# Editing a nanobody against a Terrabacteria nitroreductase

The starting design is a 117-residue nanobody (VHH), modelled with all three CDRs and a little framework against a nitroreductase from the Terrabacteria group. Structures and binding effects alike are computed predictions, with no experimental measurement behind them.

Target sequence: MNFLSMTKARYSVRKFSADPVEPERLDRILEAARNAPTAHNNQPQRIFVMQSPEALAIVDACTRGRFGAPVVLILCYDANESWKRKDGYDSGEVDLGIIGTHIMFEAVEQGLGTCWIAMFKPEEVRLRLSLPDHINPIAMMPIGHPAPDAEPYQFHDQRRLLADTVIRK

Starting nanobody: QVQLVESGGGLVQSGDSLRLSCTASGRTFSDLMMGWYRQAPGKRRELVADITRSGFIVYADSVKGRFTISRDNTKDTVYLQMNSLKPEDTAVYYCNAKDPLSRKNYWGKGTQVTVSS

A model of the two together, with the target as the first chain:
Amino acid sequence: MNFLSMTKARYSVRKFSADPVEPERLDRILEAARNAPTAHNNQPQRIFVMQSPEALAIVDACTRGRFGAPVVLILCYDANESWKRKDGYDSGEVDLGIIGTHIMFEAVEQGLGTCWIAMFKPEEVRLRLSLPDHINPIAMMPIGHPAPDAEPYQFHDQRRLLADTVIRK
Amino acid sequence: QVQLVESGGGLVQSGDSLRLSCTASGRTFSDLMMGWYRQAPGKRRELVADITRSGFIVYADSVKGRFTISRDNTKDTVYLQMNSLKPEDTAVYYCNAKDPLSRKNYWGKGTQVTVSS
């Protein structure tokens, strides 16, 4: 399977089995995250790996979007380290989006599913993890073996025409 | 659709070796993540070993150093070499294929391995 086919295969998994994620698979996923490009190579990511029962209870207090996953990554960036353009733009959120995409595709290689969760309570995350002010939570990513009956969202394969999103000059 | 046919099971003595084979048909084998699972009576089906399409391998702790998974993409076949067999290895062994494009798991019918003491 070439990479283009993999971009079609990946989907947001919203139903996970309780089977544990093998540590070797998670390590490869985190290595893929480490290899991701970041603005000016500043590497501002802070990835919290939530696996213990206590950590997963924190996740459940902050979102409804764990979907039974035995592992959740909380993707944060350090605003003291993220690259800033002179006009005030901060690249931290984009860096984490790029990193999150690397996580998604290595998870597919490992036979695992992921979901990017933006619907969560950032202030609750800060409180429960005692995050410093400069550490910004951006997303949560449940990771796990998809449940046997997991299905993509019904419109997953509905894609705009290239002409609708690609402007040629 | 993927069809999986296992072979190589049987009755053996403790300390013996067996080699299981599983031949896949119906899809491009090199695109599949292949694996072996086993289920003993009264127990849950458990992973024994799997191998990604790029060759990354995971073994269950209980079989590390004794079992070896391999794949031959020219024969559309995955193998499980089982050395130093123990009575605890007695189970039905199932071949598994994961296809990321169809998003399906495919299972063989299983082959019995029985290890007598």

Numbering is sequential along each chain, with no antibody numbering scheme. The binder's D31, R53, P100 and L101 gather around the target's N-terminal M1. The binder's M33 and F56 lie against target Q110, and its R103 reaches toward target Y11. Salt bridges join binder D50 to target R25, R53 to E109, K64 to E24 and R44 to D19.

Each step edits the reference, meaning the best design so far, and is compared with it. Edited positions always belong to the binder.

Step 1. R103->Y. This CDR3 arginine hydrogen-bonds to target H156 and the backbone of K8 and A9, and rests on Y11 and P152. The predicted effect is positive, and the variant becomes the reference. Y103 lies against target Y11, V13, G111, L112, G113 and P146, with a hydrogen bond to the L112 backbone. Binder L101 shifts from target S5 to M6 and A9, and the R44 salt bridge disappears. An aromatic ring probably suits this largely nonpolar patch better than a flexible, charged chain.

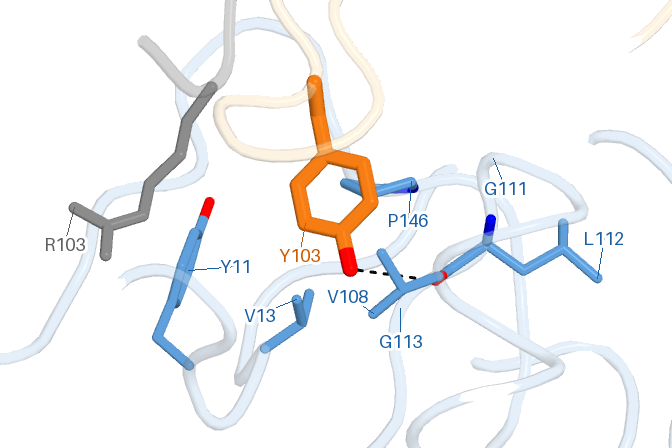
R103->Y beside target Y11, V13, L112 and P146, with the old side chain gray, the new one orange and target residues blue. The close-ups each come from a single predicted structure, whose polar contacts are dashed; the text goes by what most predictions agree on, which may be fewer bonds.

Step 2. F56->Y + L101->Y. In CDR2, F56 contacts target E24, R28 and Q110, while L101 in CDR3 covers target M1, M6 and A9. Predicted affinity falls sharply, and both edits are dropped. The variant has no reliable modelled placement, so its contacts cannot be read. Either larger side chain might crowd the interface, but their effects cannot be separated.

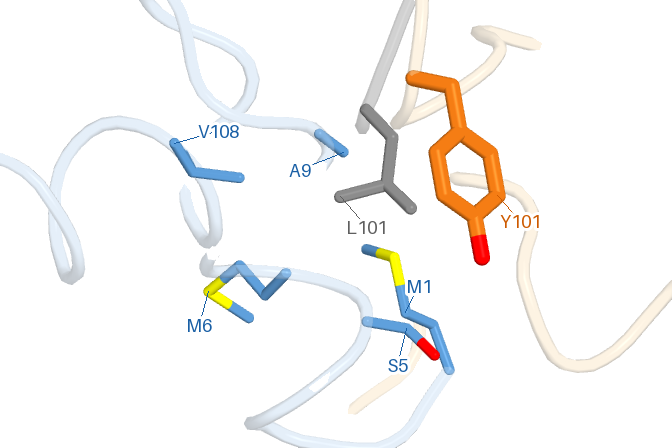
L101->Y near target M1, M6 and A9.

Step 3. D50->V + Y103->R. D50 in CDR2 pairs with target R25, and Y103 occupies the patch around target V13 and L112. The variant scores far below the reference in the prediction and is discarded. How it would sit is uncertain. It gives back the tyrosine gained in step 1, and valine cannot form a salt bridge, so both edits plausibly cost something.

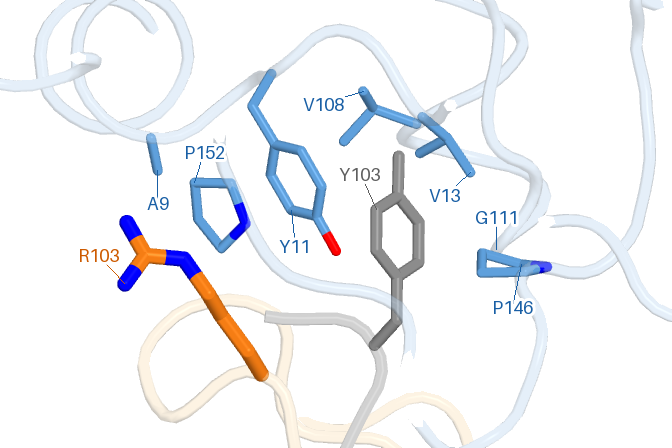
Y103->R, laid onto the earlier design's pose, near target A9, Y11, V13 and P152.

Step 4. D31->E + L101->K. D31 in CDR1 touches target M1 and hydrogen-bonds to its backbone, and L101 lies on M1, M6 and A9. This is expected to be a much weaker binder, so the reference stands. E31 still touches M1 but lacks the hydrogen bond, and K101 loses M6. A charge among methionines and alanine is a likely liability, though the lysine is not tested alone.

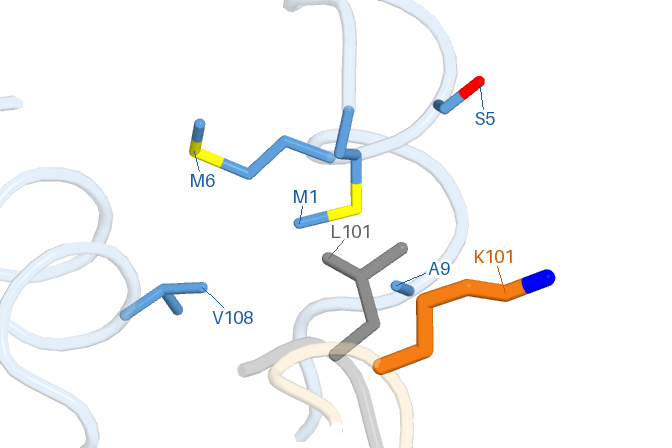
L101->K beside target M1, M6 and A9.

Step 5. T52->Q + Y59->I + Y103->S. In CDR2, T52 only grazes target E109 and Q110, and Y59 grazes E24. Y103 is closely engaged with the patch around target L112. The predicted effect is strongly negative, and none of the edits is kept. The model cannot place this variant with confidence. Removing the ring at 103 is a plausible cause, but the CDR2 edits may contribute.

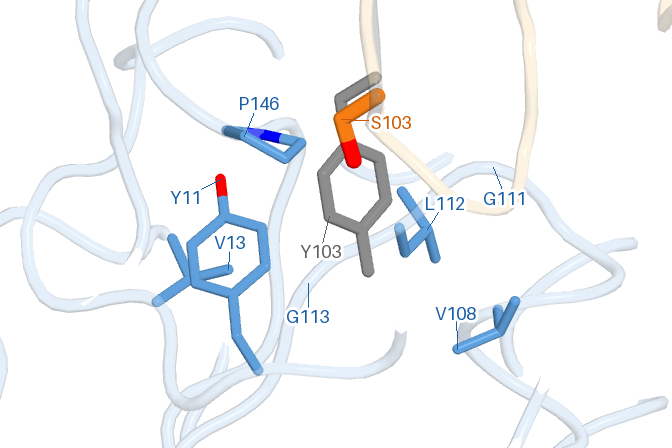
Y103->S near target Y11, V13, L112 and P146.

Step 6. Y103->S. This time the tyrosine, with its packing from target Y11 to P146 and its bond to the L112 backbone, is the only residue replaced. Predicted affinity falls, and Y103 stays. Serine retains only P146, while binder K98 picks up target G111. Serine also has a hydroxyl, so the tyrosine's size and reach appear to be what count. The loss is smaller than in step 5, suggesting that one or both CDR2 edits added to the damage there.

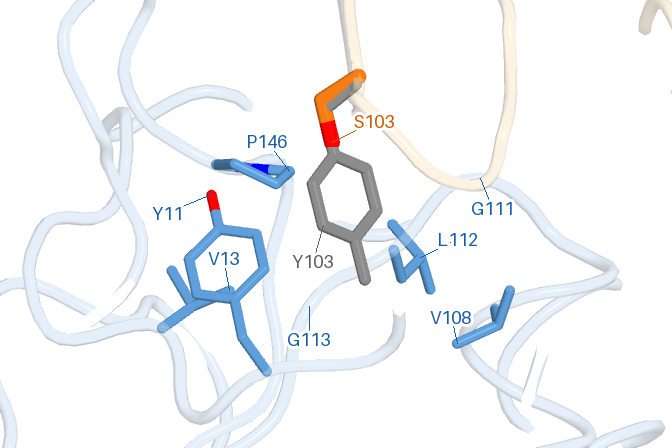
Y103->S alone, with target Y11, V13, G111, L112 and P146 around it.

Step 7. I57->L. This CDR2 isoleucine has no lasting contact with the target. The predicted effect is about neutral, and the reference keeps I57. Leucine makes no lasting contact either, so exchanging these similar side chains probably leaves the interface much as it was.

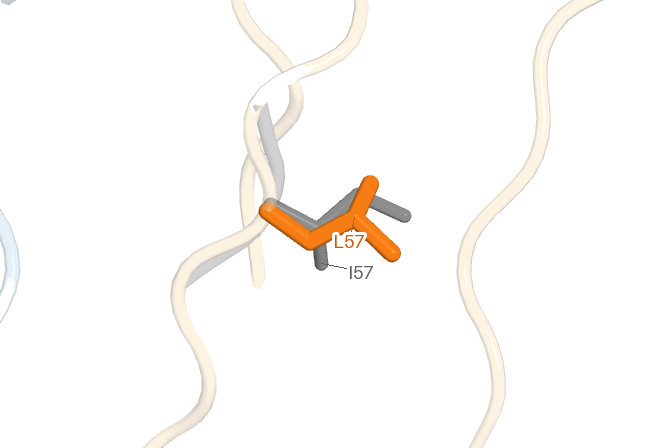
I57->L, with no target residue close enough to be drawn.

Step 8. V58->F + Y103->S. V58 in CDR2 rests against target E22 and R25, and Y103 covers the patch around target L112. The variant is expected to be a far weaker binder and is set aside. S103 again reaches only P146, and F58 keeps E22 but trades R25 for E24. Since the serine alone costs less, phenylalanine seems to add a penalty, perhaps because it is too bulky beside the helix carrying R25.

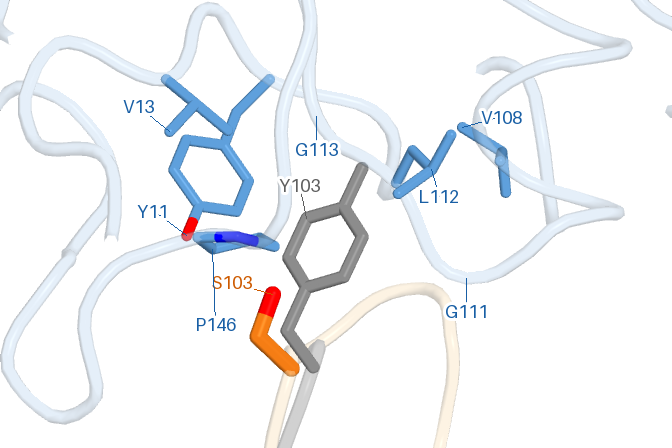
Y103->S in the variant with V58->F, near target V13, L112 and P146.

Step 9. D31->E + P100->V + Y103->W. D31 bonds to the backbone of target M1, P100 in CDR3 now only brushes M1 and V108, and Y103 bonds to the L112 backbone. Predicted affinity falls a long way, leaving the reference unchanged. E31 preserves the M1 contacts, and V100 meets V108. W103 covers the same residues as tyrosine but lacks the L112 hydrogen bond. That bond, or the fit of the larger ring, may matter, although no single edit can be blamed.

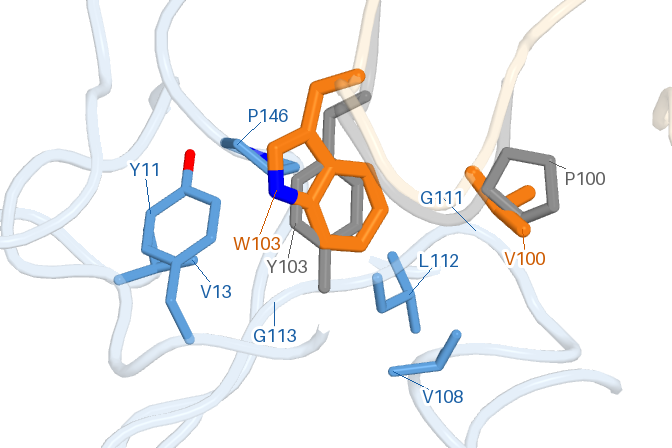
Y103->W + P100->V, with target Y11, V13, V108, L112 and P146.

Step 10. S102->P. This CDR3 serine makes only glancing contact with target Y11. The predicted effect is negative, and serine is retained. Proline touches Y11 just as lightly, but its neighbours lose ground: L101 lets go of target M6, and Y103 of G111. Proline restricts the backbone and probably bends the loop away from its preferred fit.

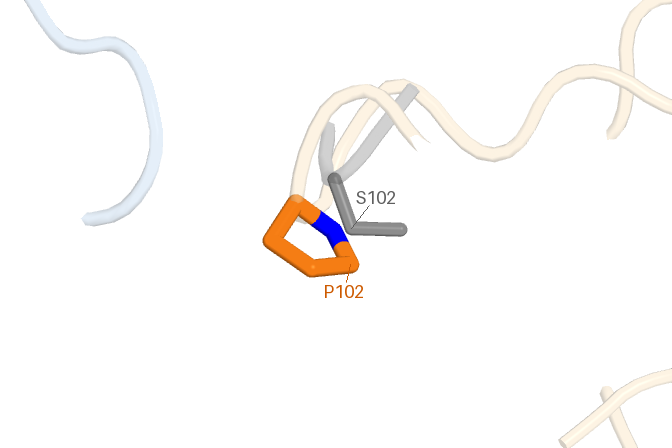
S102->P, with no target residue near enough to appear.

Step 11. F56->Y + Y103->L. F56 lies on target E24, R28 and Q110, and Y103 on the patch around L112. In the prediction, this pair scores far below the reference and is not carried forward. No dependable pose emerges. Leucine has neither tyrosine's flat ring nor its hydroxyl, which may explain part of the loss. F56->Y also appears in step 2, but is never tested alone.

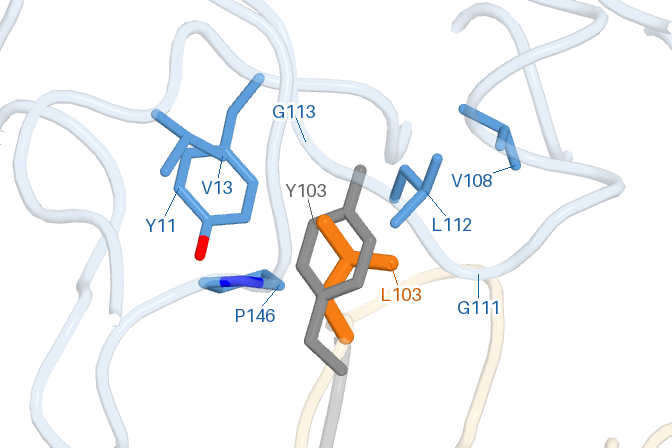
Y103->L near target Y11, V13, L112 and P146.

Step 12. K98->N. This CDR3 lysine lightly touches target G111 and H145. Predicted affinity falls steeply, so K98 remains. Asparagine only skims G111, Y103 loses target V13, and the salt bridge from binder R44 to target D19 returns. These small shifts do not explain so large a loss, though the lysine may help hold CDR3 in shape.

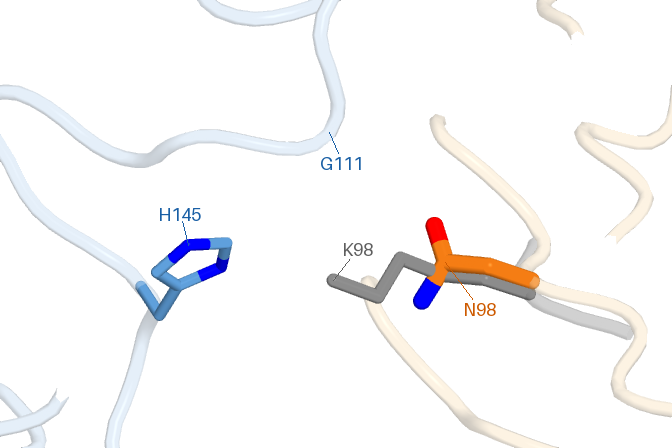
K98->N beside target G111 and H145.

Step 13. D31->E + S54->Y + P100->I. D31 holds target M1, S54 in CDR2 has no persistent target contact, and P100 just brushes M1 and V108. The variant is expected to be a stronger binder and becomes the reference, with all three edits. Y54 packs against target E109 and hydrogen-bonds to E106 and Q110, while I100 sits against M1, V108 and E109. E31 keeps the aspartate's contacts, and binder R53 loses its bond to the M1 backbone. The gain probably comes from larger side chains reaching underused surface, but the credit cannot be divided. D31->E, also present in steps 4 and 9, is evidently tolerated in this combination.

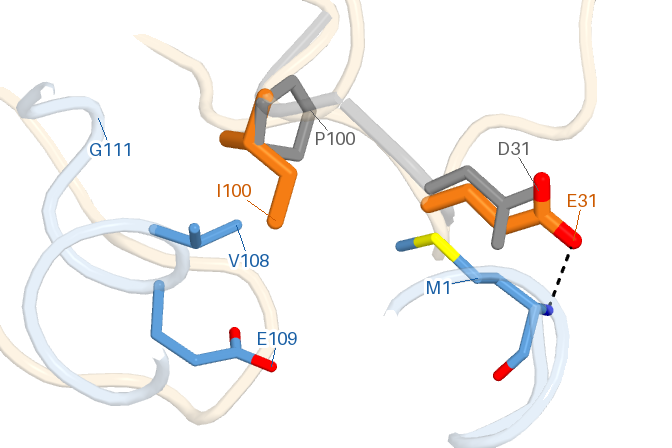
P100->I + D31->E, with target M1, V108, E109 and G111.

Step 14. M33->I + S102->R. M33 in CDR1 lies against target Q110, and S102 now has no stable target contact. The variant scores below the new reference in the prediction, and neither edit is kept. I33 still touches Q110, and R102 finds no partner. Binder L47 gains target E22 and L101 gains S5, but Y54 loses both hydrogen bonds and Y103 loses G111. The cost may therefore be indirect, through a shift in how the loops sit.

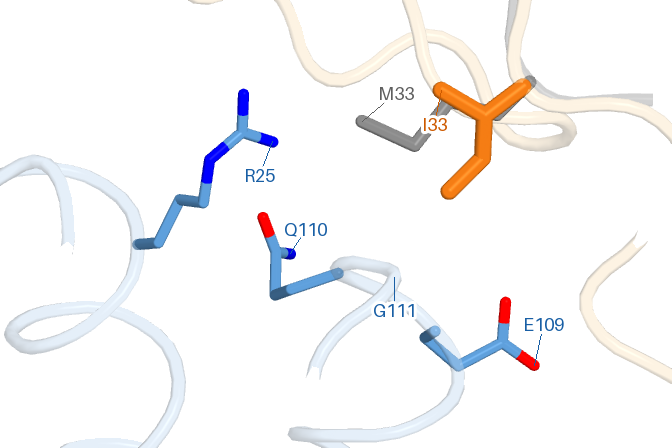
M33->I near target R25, E109, Q110 and G111.

Step 15. T52->N + F56->E. T52 is at the edge of contact with target E109 and Q110, and F56 rests on E24, R28 and Q110. Predicted affinity rises, and both edits join the reference. N52 remains marginal, while E56 lies against R28 and hydrogen-bonds to Q110. The backbone of binder I57 now bonds to target R28, R53 regains the M1 backbone, and Y54 moves its hydrogen bonding to E109. An acid plausibly suits the surroundings of R28, despite the like charge of target E106 nearby, though neither edit is isolated.

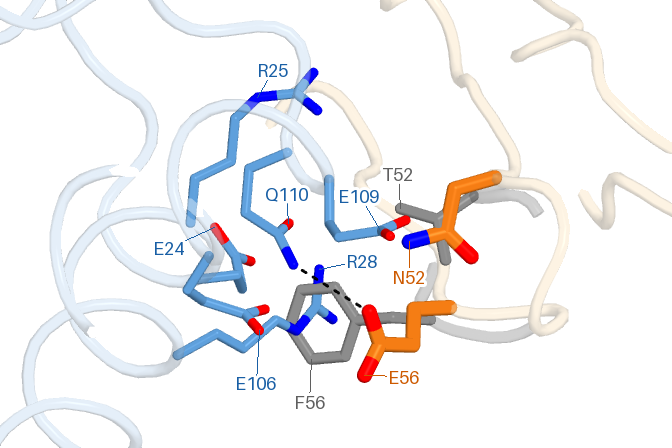
F56->E + T52->N among target R25, R28, E106, E109 and Q110.

The best design overall comes from step 15 and carries D31->E + T52->N + S54->Y + F56->E + P100->I + R103->Y. It is predicted to be a much stronger binder than the start, and its interface is modelled with confidence.

Final nanobody: QVQLVESGGGLVQSGDSLRLSCTASGRTFSELMMGWYRQAPGKRRELVADINRYGEIVYADSVKGRFTISRDNTKDTVYLQMNSLKPEDTAVYYCNAKDILSYKNYWGKGTQVTVSS

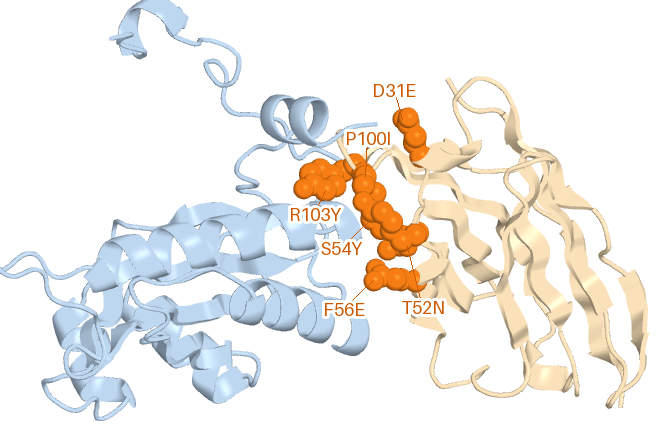
The whole final complex, with the target pale blue, the binder pale orange and side chains that differ from the start as orange spheres.

Against this target, the predictions most clearly favor tyrosine at binder position 103, covering target Y11, V13, L112 and P146 and bonding to the L112 backbone. Beside it, the best design uses aliphatic I100 and L101 against target M1, M6, A9 and V108, with an acid at 31 holding the M1 backbone. The charged helices are met by complementary groups: binder D50 with target R25, R53 with E109, and K64 with E24. Y54 and E56 add hydrogen bonds to target E109 and Q110, although their support comes only from combined edits.

The predictions disfavor serine or arginine at 103, proline at 102 and asparagine in place of K98, even though 98 and 102 hardly touch the target. With less certainty, because the edits came in groups, they also argue against lysine or tyrosine at 101, leucine or tryptophan at 103, tyrosine at 56, a bulky ring at 58 and removing the acid at 50.